# Designing a minibinder for an AlpA family phage regulatory protein

The target is an AlpA family phage regulatory protein from Enterobacterales.

Target sequence: MSESNSEILLKGEVKARLRYRSDSAFYDFLKDEGNGFPMPFKVGGRNCWYRDEVEAWIGKQSEKRGICTA

Starting binder: SLGPYSKEFAREVAREMFEDHYKGNPKEKEYYEKKLIEALAKGDEEGIREVAEEIAQSYASLFDSEEEKEAHFKELLREIKELIKKLKKKQ

Structure prediction before any mutation:
Amino acid sequence: MSESNSEILLKGEVKARLRYRSDSAFYDFLKDEGNGFPMPFKVGGRNCWYRDEVEAWIGKQSEKRGICTA
Amino acid sequence: SLGPYSKEFAREVAREMFEDHYKGNPKEKEYYEKKLIEALAKGDEEGIREVAEEIAQSYASLFDSEEEKEAHFKELLREIKELIKKLKKKQ
């Protein structure tokens, strides 16, 4: 069950949240499955994300700070 | 104009263009690098546009509209032209 009241984010909002300034860099990031970023879903042809999933992903990146796994 | 350029210069442009792209997809990176190098070496402006269009198409599912795809295609072309200008000043 996703978080209750999970907001839906549009692509421009996700780009801003991750602080990408370049569309090229952002699309490459989204396409790279190795990043483990949540998959979008379509609403009326637009790519959408649940805010809770985006925030959870960001949180996991901050937890990896300084962690070295061999 | 967009060429022709030496093979060495074309390789440098392509390397810089794709340095931070396709990190998880090295075969795709190599494909676009090769096509861009060939187009630059021949002064093939249509070939350069074709590379940018193929890259934009590779993100097709991530665009919300054809307008967004077209805008990204134009940005890719602009990036290539800016890199050529930047790298020529370093020579």
């Amino acid at each position: 069950m996703s978080e209750s009241n999970s907001e839906i984010l549009l692509k421009g909002e996700v780009k801003a949240r991750l602080r990408y300034r370049s569309d090229s860099a952002f699309y490459d990031f989204l396409k790279d499955e190795g990043n483990g970023f949540p998959m979008p879903f379509k609403v009326g042809g637009r790519n959408c994300w649940y805010r809770d999933e985006v925030e959870a992903w960001i949180g996991k990146q901050s937890e990896k700070r300084g962690i070295c796994t061999a | 104009s967009l060429g022709p350029y030496s093979k060495e210069f074309a390789r440098e442009v392509a390397r810089e263009m794709f340095e931070d792209h396709y990190k998880g997809n090295p075969k795709e990176k190599e494909y676009y690098e090769k096509k861009l190098i060939e187009a630059l070496a021949k002064g093939d402006e249509e070939g350069i546009r074709e590379v940018a269009e193929e890259i934009a198409q590779s993100y097709a599912s991530l665009f919300d509209s054809e307008e967004e795809k077209e805008a990204h295609f134009k940005e890719l072309l602009r990036e290539i032209k800016e890199l050529i200008k930047k790298l020529k000043k370093k020579q």

None of these binders has been made or tested; all structures and binding effects are computed predictions.

## Y59T

Does Y59T give better predicted affinity than the reference, meaning the best design so far?

Prediction: No, about equal affinity. In binder helix 3, Y59 rests against target Y27, D28 and K31. The smaller threonine still reaches Y27 and K31, while binder H21 picks up contact with D28. An aromatic ring seems dispensable here. The starting design remains the reference.

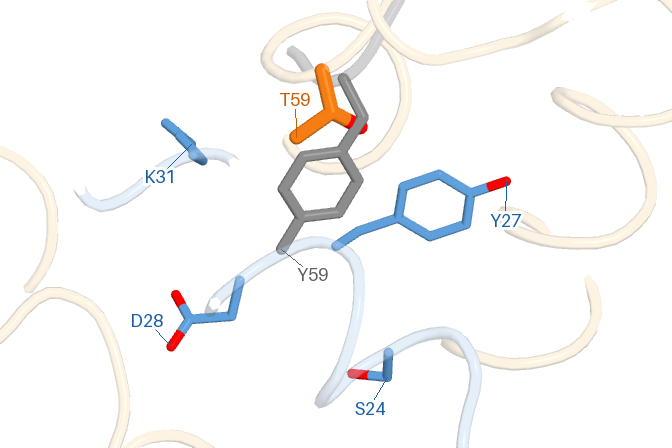
Y59T near target Y27, D28 and K31, with the old side chain gray, the new one orange and target residues blue. Each close-up shows one of several predicted models, with close polar atoms joined by dashes; the discussion ignores those that don't recur across predictions.

## D64Y/H72Y/L76Y

True or false: D64Y/H72Y/L76Y strengthens modelled binding.

Prediction: False; binding gets much weaker, and the binder cannot be placed reliably. In the reference, loop residue D64 hydrogen-bonds to target N47 and lies against R46. In helix 4, H72 meets target D23, S24 and Y27, while L76 grazes S24. The bulkier tyrosines may crowd these sites, but their effects cannot be separated.

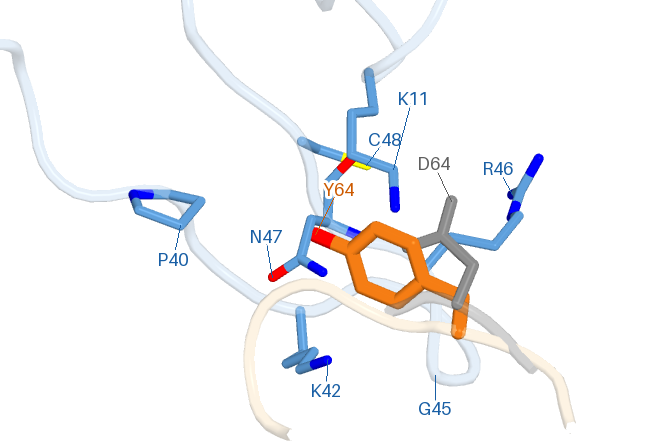
D64Y near target K11, R46 and N47, overlaid on the reference pose.

## Y59N/L62V/D64Y

Explain what Y59N/L62V/D64Y is expected to do to binding.

Prediction: It impairs binding severely, leaving no dependable binding mode. Binder L62, in helix 3, sits against target Y27 and L30, and its backbone hydrogen-bonds to K11 and N47. Valine shortens that hydrophobic side chain, asparagine makes position 59 more polar, and D64 again loses its carboxylate. Any of these could contribute.

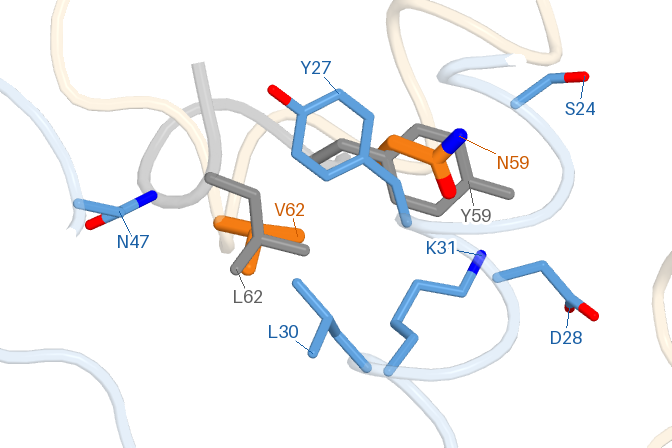
L62V and Y59N near target Y27, D28, L30 and K31.

## E68V/E75N

What's the computed binding outcome of E68V/E75N?

Prediction: A large reduction, with the binder's position uncertain. In binder helix 4, E68 forms a salt bridge with target K11, and E75 lies near the similarly charged target D23. Asparagine should ease that repulsion, so the loss of E68's charge is the likelier, though unproven, cause.

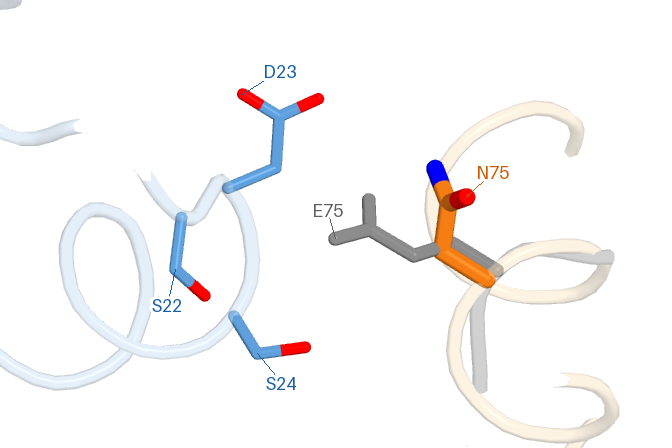
E75N near target S22, D23 and S24, overlaid on the reference pose.

## L62E/D64M

Does L62E/D64M give better predicted affinity than the reference?

Prediction: No, far poorer affinity, and no credible complex emerges. Glutamate brings charge to the hydrophobic contact with target Y27 and L30, while methionine cannot reproduce aspartate's hydrogen bonding to target N47. Both plausibly mismatch their surroundings.

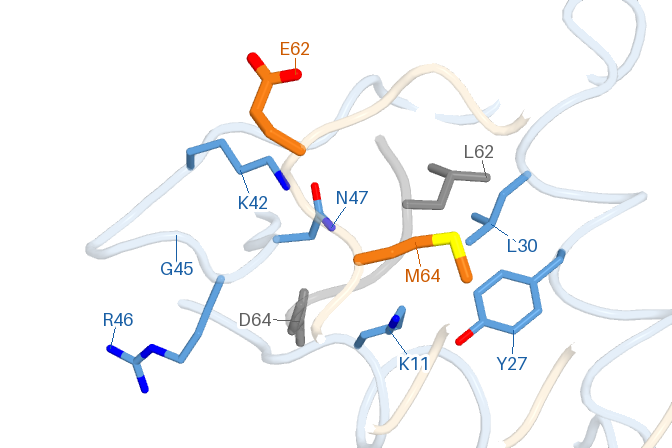
L62E and D64M near target Y27, L30, R46 and N47, overlaid on the reference pose.

## Y22E/H72F

True or false: Y22E/H72F strengthens modelled binding.

Prediction: False; binding gets far weaker, and the docking becomes unreliable. The backbone of binder loop residue Y22 hydrogen-bonds to target D28, which a nearby glutamate could repel. Phenylalanine removes the polar ring nitrogens of H72 beside target D23 and S24. Either change might be responsible.

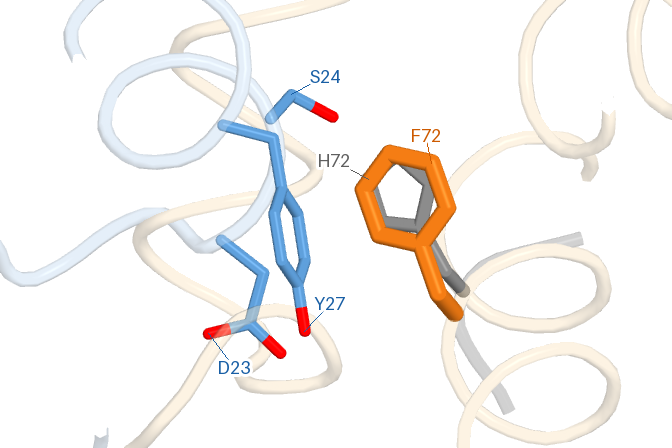
H72F near target D23, S24 and Y27, overlaid on the reference pose.

## L62W/D64K

Explain what L62W/D64K is expected to do to binding.

Prediction: It impairs binding sharply, and the geometry of the complex is left in doubt. Tryptophan may be too large for leucine's place against target Y27 and L30. Lysine reverses the charge of binder D64 next to the positive target R46, which alone could explain the result.

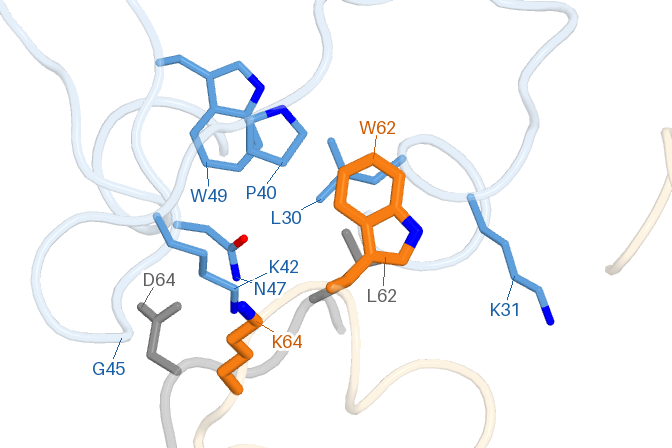
L62W and D64K near target L30, P40, K42 and N47, overlaid on the reference pose.

## F63H/D64W/E75H

What's the computed binding outcome of F63H/D64W/E75H?

Prediction: A steep reduction, without a trustworthy placement. Binder loop residue F63 lies against target Y27, and histidine offers a smaller, more polar ring. Tryptophan replaces D64's carboxylate with bulk. Any relief from removing E75's charge near target D23 appears to be outweighed.

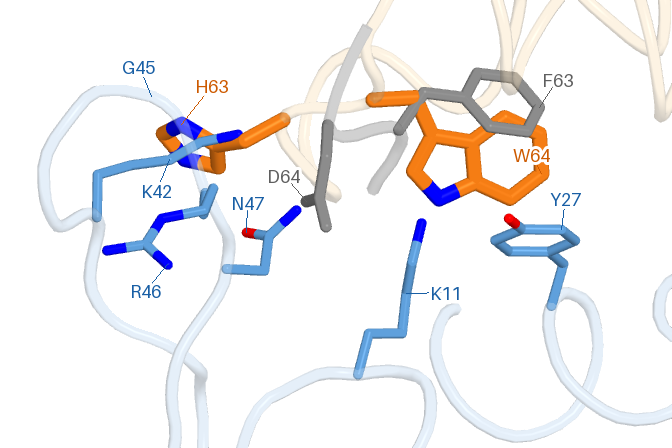
D64W and F63H near target Y27, R46 and N47, overlaid on the reference pose.

## Y59F/E68A

Does Y59F/E68A give better predicted affinity than the reference?

Prediction: No, much poorer affinity, with no convincing fit to the target. Phenylalanine removes only the hydroxyl of binder Y59, a position that tolerates threonine. Suspicion therefore falls on alanine, which cannot form E68's salt bridge with target K11.

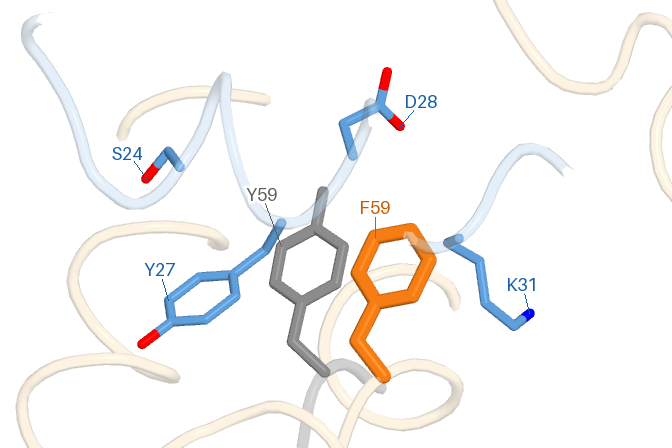
Y59F near target S24, Y27, D28 and K31.

## K23A

True or false: K23A strengthens modelled binding.

Prediction: False; binding is essentially unchanged. This binder loop position only brushes target D28, whether lysine or alanine, so its charge seems to matter little. Elsewhere, binder F63 gains a backbone hydrogen bond to target K42, and binder E75 no longer sits close to target D23. The starting design is still the reference.

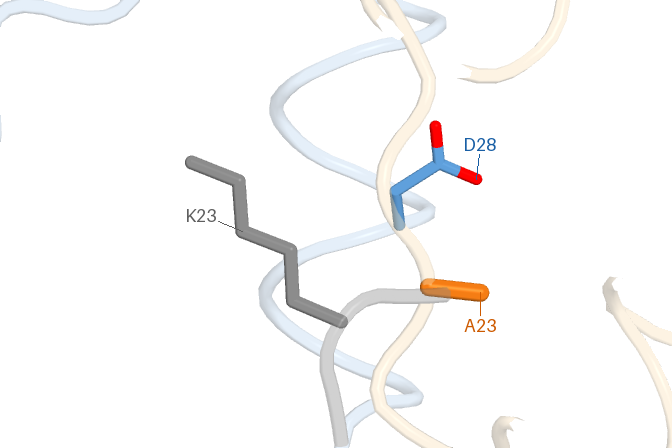
K23A near target D28, with the old binder overlaid on the new pose.

## L62F

Explain what L62F is expected to do to binding.

Prediction: It enhances binding. Phenylalanine keeps leucine's contacts with target Y27 and L30 and its backbone hydrogen bonds to K11 and N47, and also reaches K31 and P40. The flat, hydrophobic ring probably fills this patch more completely. Nearby, binder Y59 gains a hydrogen bond to target D28, and the F63 backbone bonds to target K42 and N47. This variant becomes the reference.

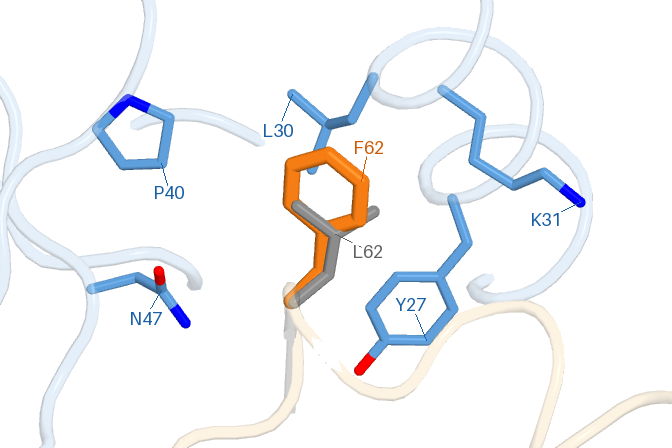
L62F near target Y27, L30, K31 and P40.

## H21S/Y59R

What's the computed binding outcome of H21S/Y59R?

Prediction: No meaningful shift. Binder H21 touches target S24, A25 and D28, whereas serine simply hydrogen-bonds to D28. Arginine trades Y59's hydrogen bond to D28 for a salt bridge, keeps target Y27, gives up K31 and hydrogen-bonds to target S24, which binder H72 stops doing. Gains and losses appear to cancel, and the L62F design stays the reference.

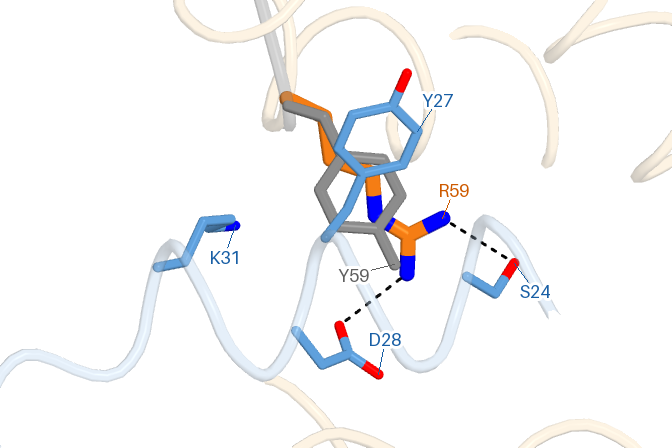
Y59R near target S24, Y27, D28 and K31.

## L76F

Does L76F give better predicted affinity than the reference?

Prediction: No, poorer affinity. Binder L76 just skims target S24, and phenylalanine makes no lasting target contact. Binder H72 loses touch with target D23, and F63 loses its backbone hydrogen bond to target N47. The ring may disturb how helix 4 sits.

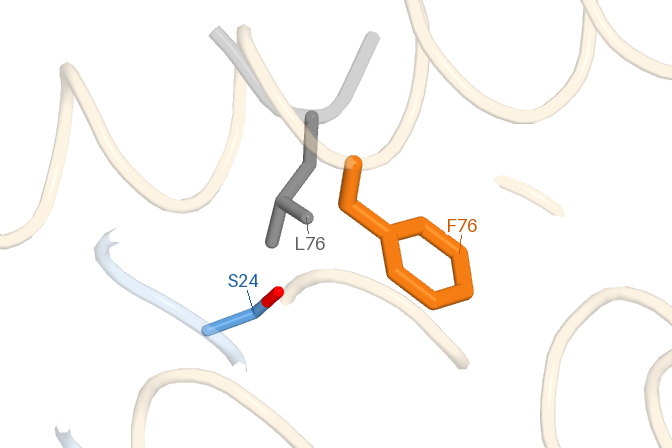
L76F near target S24.

## F63L

True or false: F63L strengthens modelled binding.

Prediction: False; binding gets much weaker. Leucine still touches target Y27, but this position's backbone hydrogen bonds to target K42 and N47 disappear, as does binder H72's bond to target S24. A new salt bridge from binder D64 to target K11 does not compensate. The phenyl ring may both suit Y27 better and help position the loop.

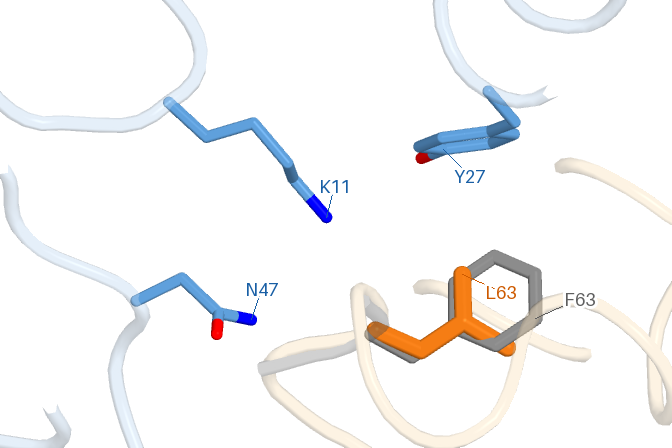
F63L near target K11, Y27 and N47.

## K23Y/G24S/S61K

Explain what K23Y/G24S/S61K is expected to do to binding.

Prediction: It enhances binding. Binder G24 hardly reaches target D32, whereas serine sits against it and forms a hydrogen bond, a natural pairing of hydroxyl and carboxylate. Binder position 23 has no persistent target contact before or after. In helix 3, K61 keeps serine's backbone bond to target K42 but loses the one to N47, and binder D64 gains a salt bridge with target K11. The D32 bond is a plausible contributor, though no mutation is isolated. All three carry into the new reference.

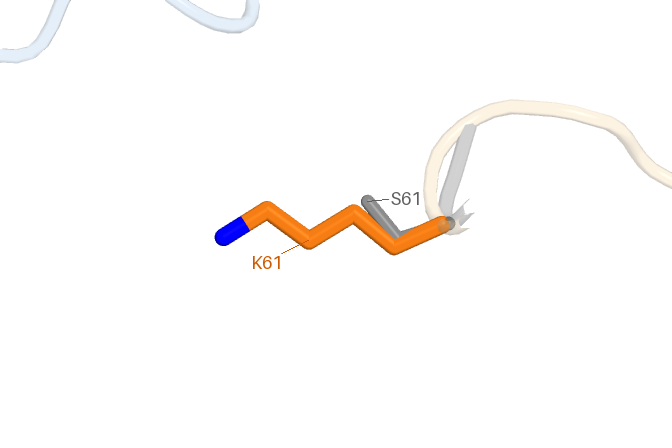
S61K, with no target residue close enough to draw.

## Y22P/E68D/L76V

What's the computed binding outcome of Y22P/E68D/L76V?

Prediction: A reduction. Binder Y22 only grazes target D28, while proline settles against D28, K31 and D32. The shorter D68 keeps the salt bridge with target K11 but lies near the negative target D23, and valine loses L76's slight contact with target S24. Binder F62 and D64 also lose their bonds to K11, which may outweigh the added packing. The reference is unchanged.

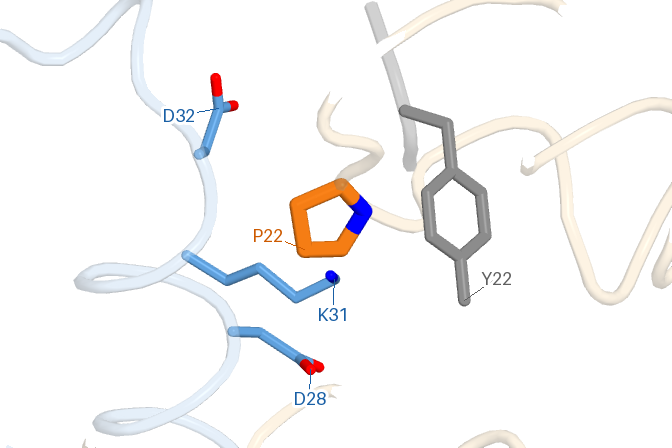
Y22P near target D28, K31 and D32, with the old binder overlaid on the new pose.

## A56V/K90Q

Does A56V/K90Q give better predicted affinity than the reference?

Prediction: Yes, better affinity. Neither binder position 56, in helix 3, nor 90, in helix 4, makes sustained contact with the target before or after. Binder Y59 even loses its hydrogen bond and packing with target D28. The contacts do not explain this gain. Both mutations are kept.

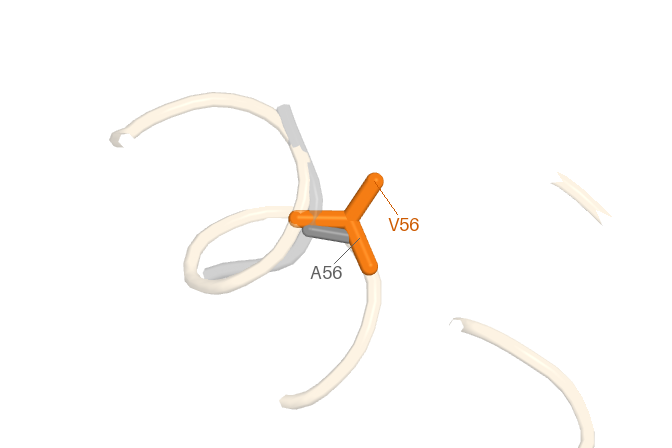
A56V, with no target residue close enough to draw.

## What this target wants from a binder

The best design overall carries K23Y/G24S/A56V/S61K/L62F/K90Q. It is predicted to bind far better than the starting design, with a confidently modelled interface.

Final binder: SLGPYSKEFAREVAREMFEDHYYSNPKEKEYYEKKLIEALAKGDEEGIREVAEEIVQSYAKFFDSEEEKEAHFKELLREIKELIKKLKKQQ

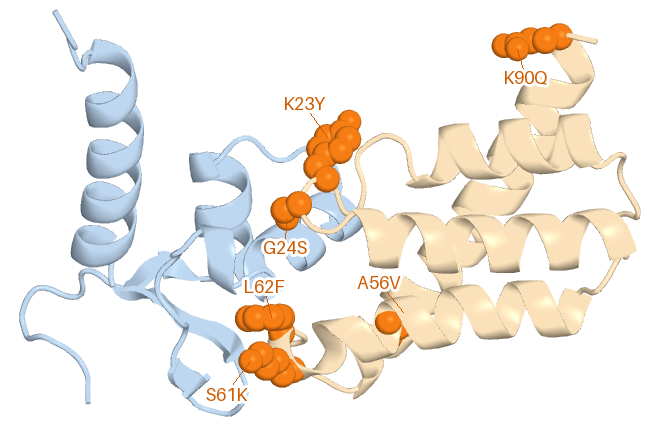
The final complex, with the target pale blue, the binder pale orange and the mutated side chains as orange spheres.

The predictions favor phenylalanine at binder positions 62 and 63, the preferences best supported by single mutations. F62 covers target Y27, L30, K31 and P40, and F63 adds to the packing on Y27. The backbone of binder residues 61 to 63 hydrogen-bonds to target K11, K42 and N47, so this segment's shape probably matters too.

Beside this core, they favor binder D64 and E68, whose acidic side chains pair with target K11, with D64 also bonding to N47. H72 against target D23, S24 and Y27 is worth keeping as well. Every variant replacing one of these fares worse, although always alongside other mutations.

At the rim, binder S24 offers a hydroxyl to target D32. Binder E28 and S58 engage target K31 but are never varied. Binder positions 21, 23 and 59 appear more forgiving.

The predictions argue against leucine at binder position 63 and phenylalanine at 76. More tentatively, they disfavor charge at 62, larger aromatic rings at 72, and removing the negative charges that face target K11.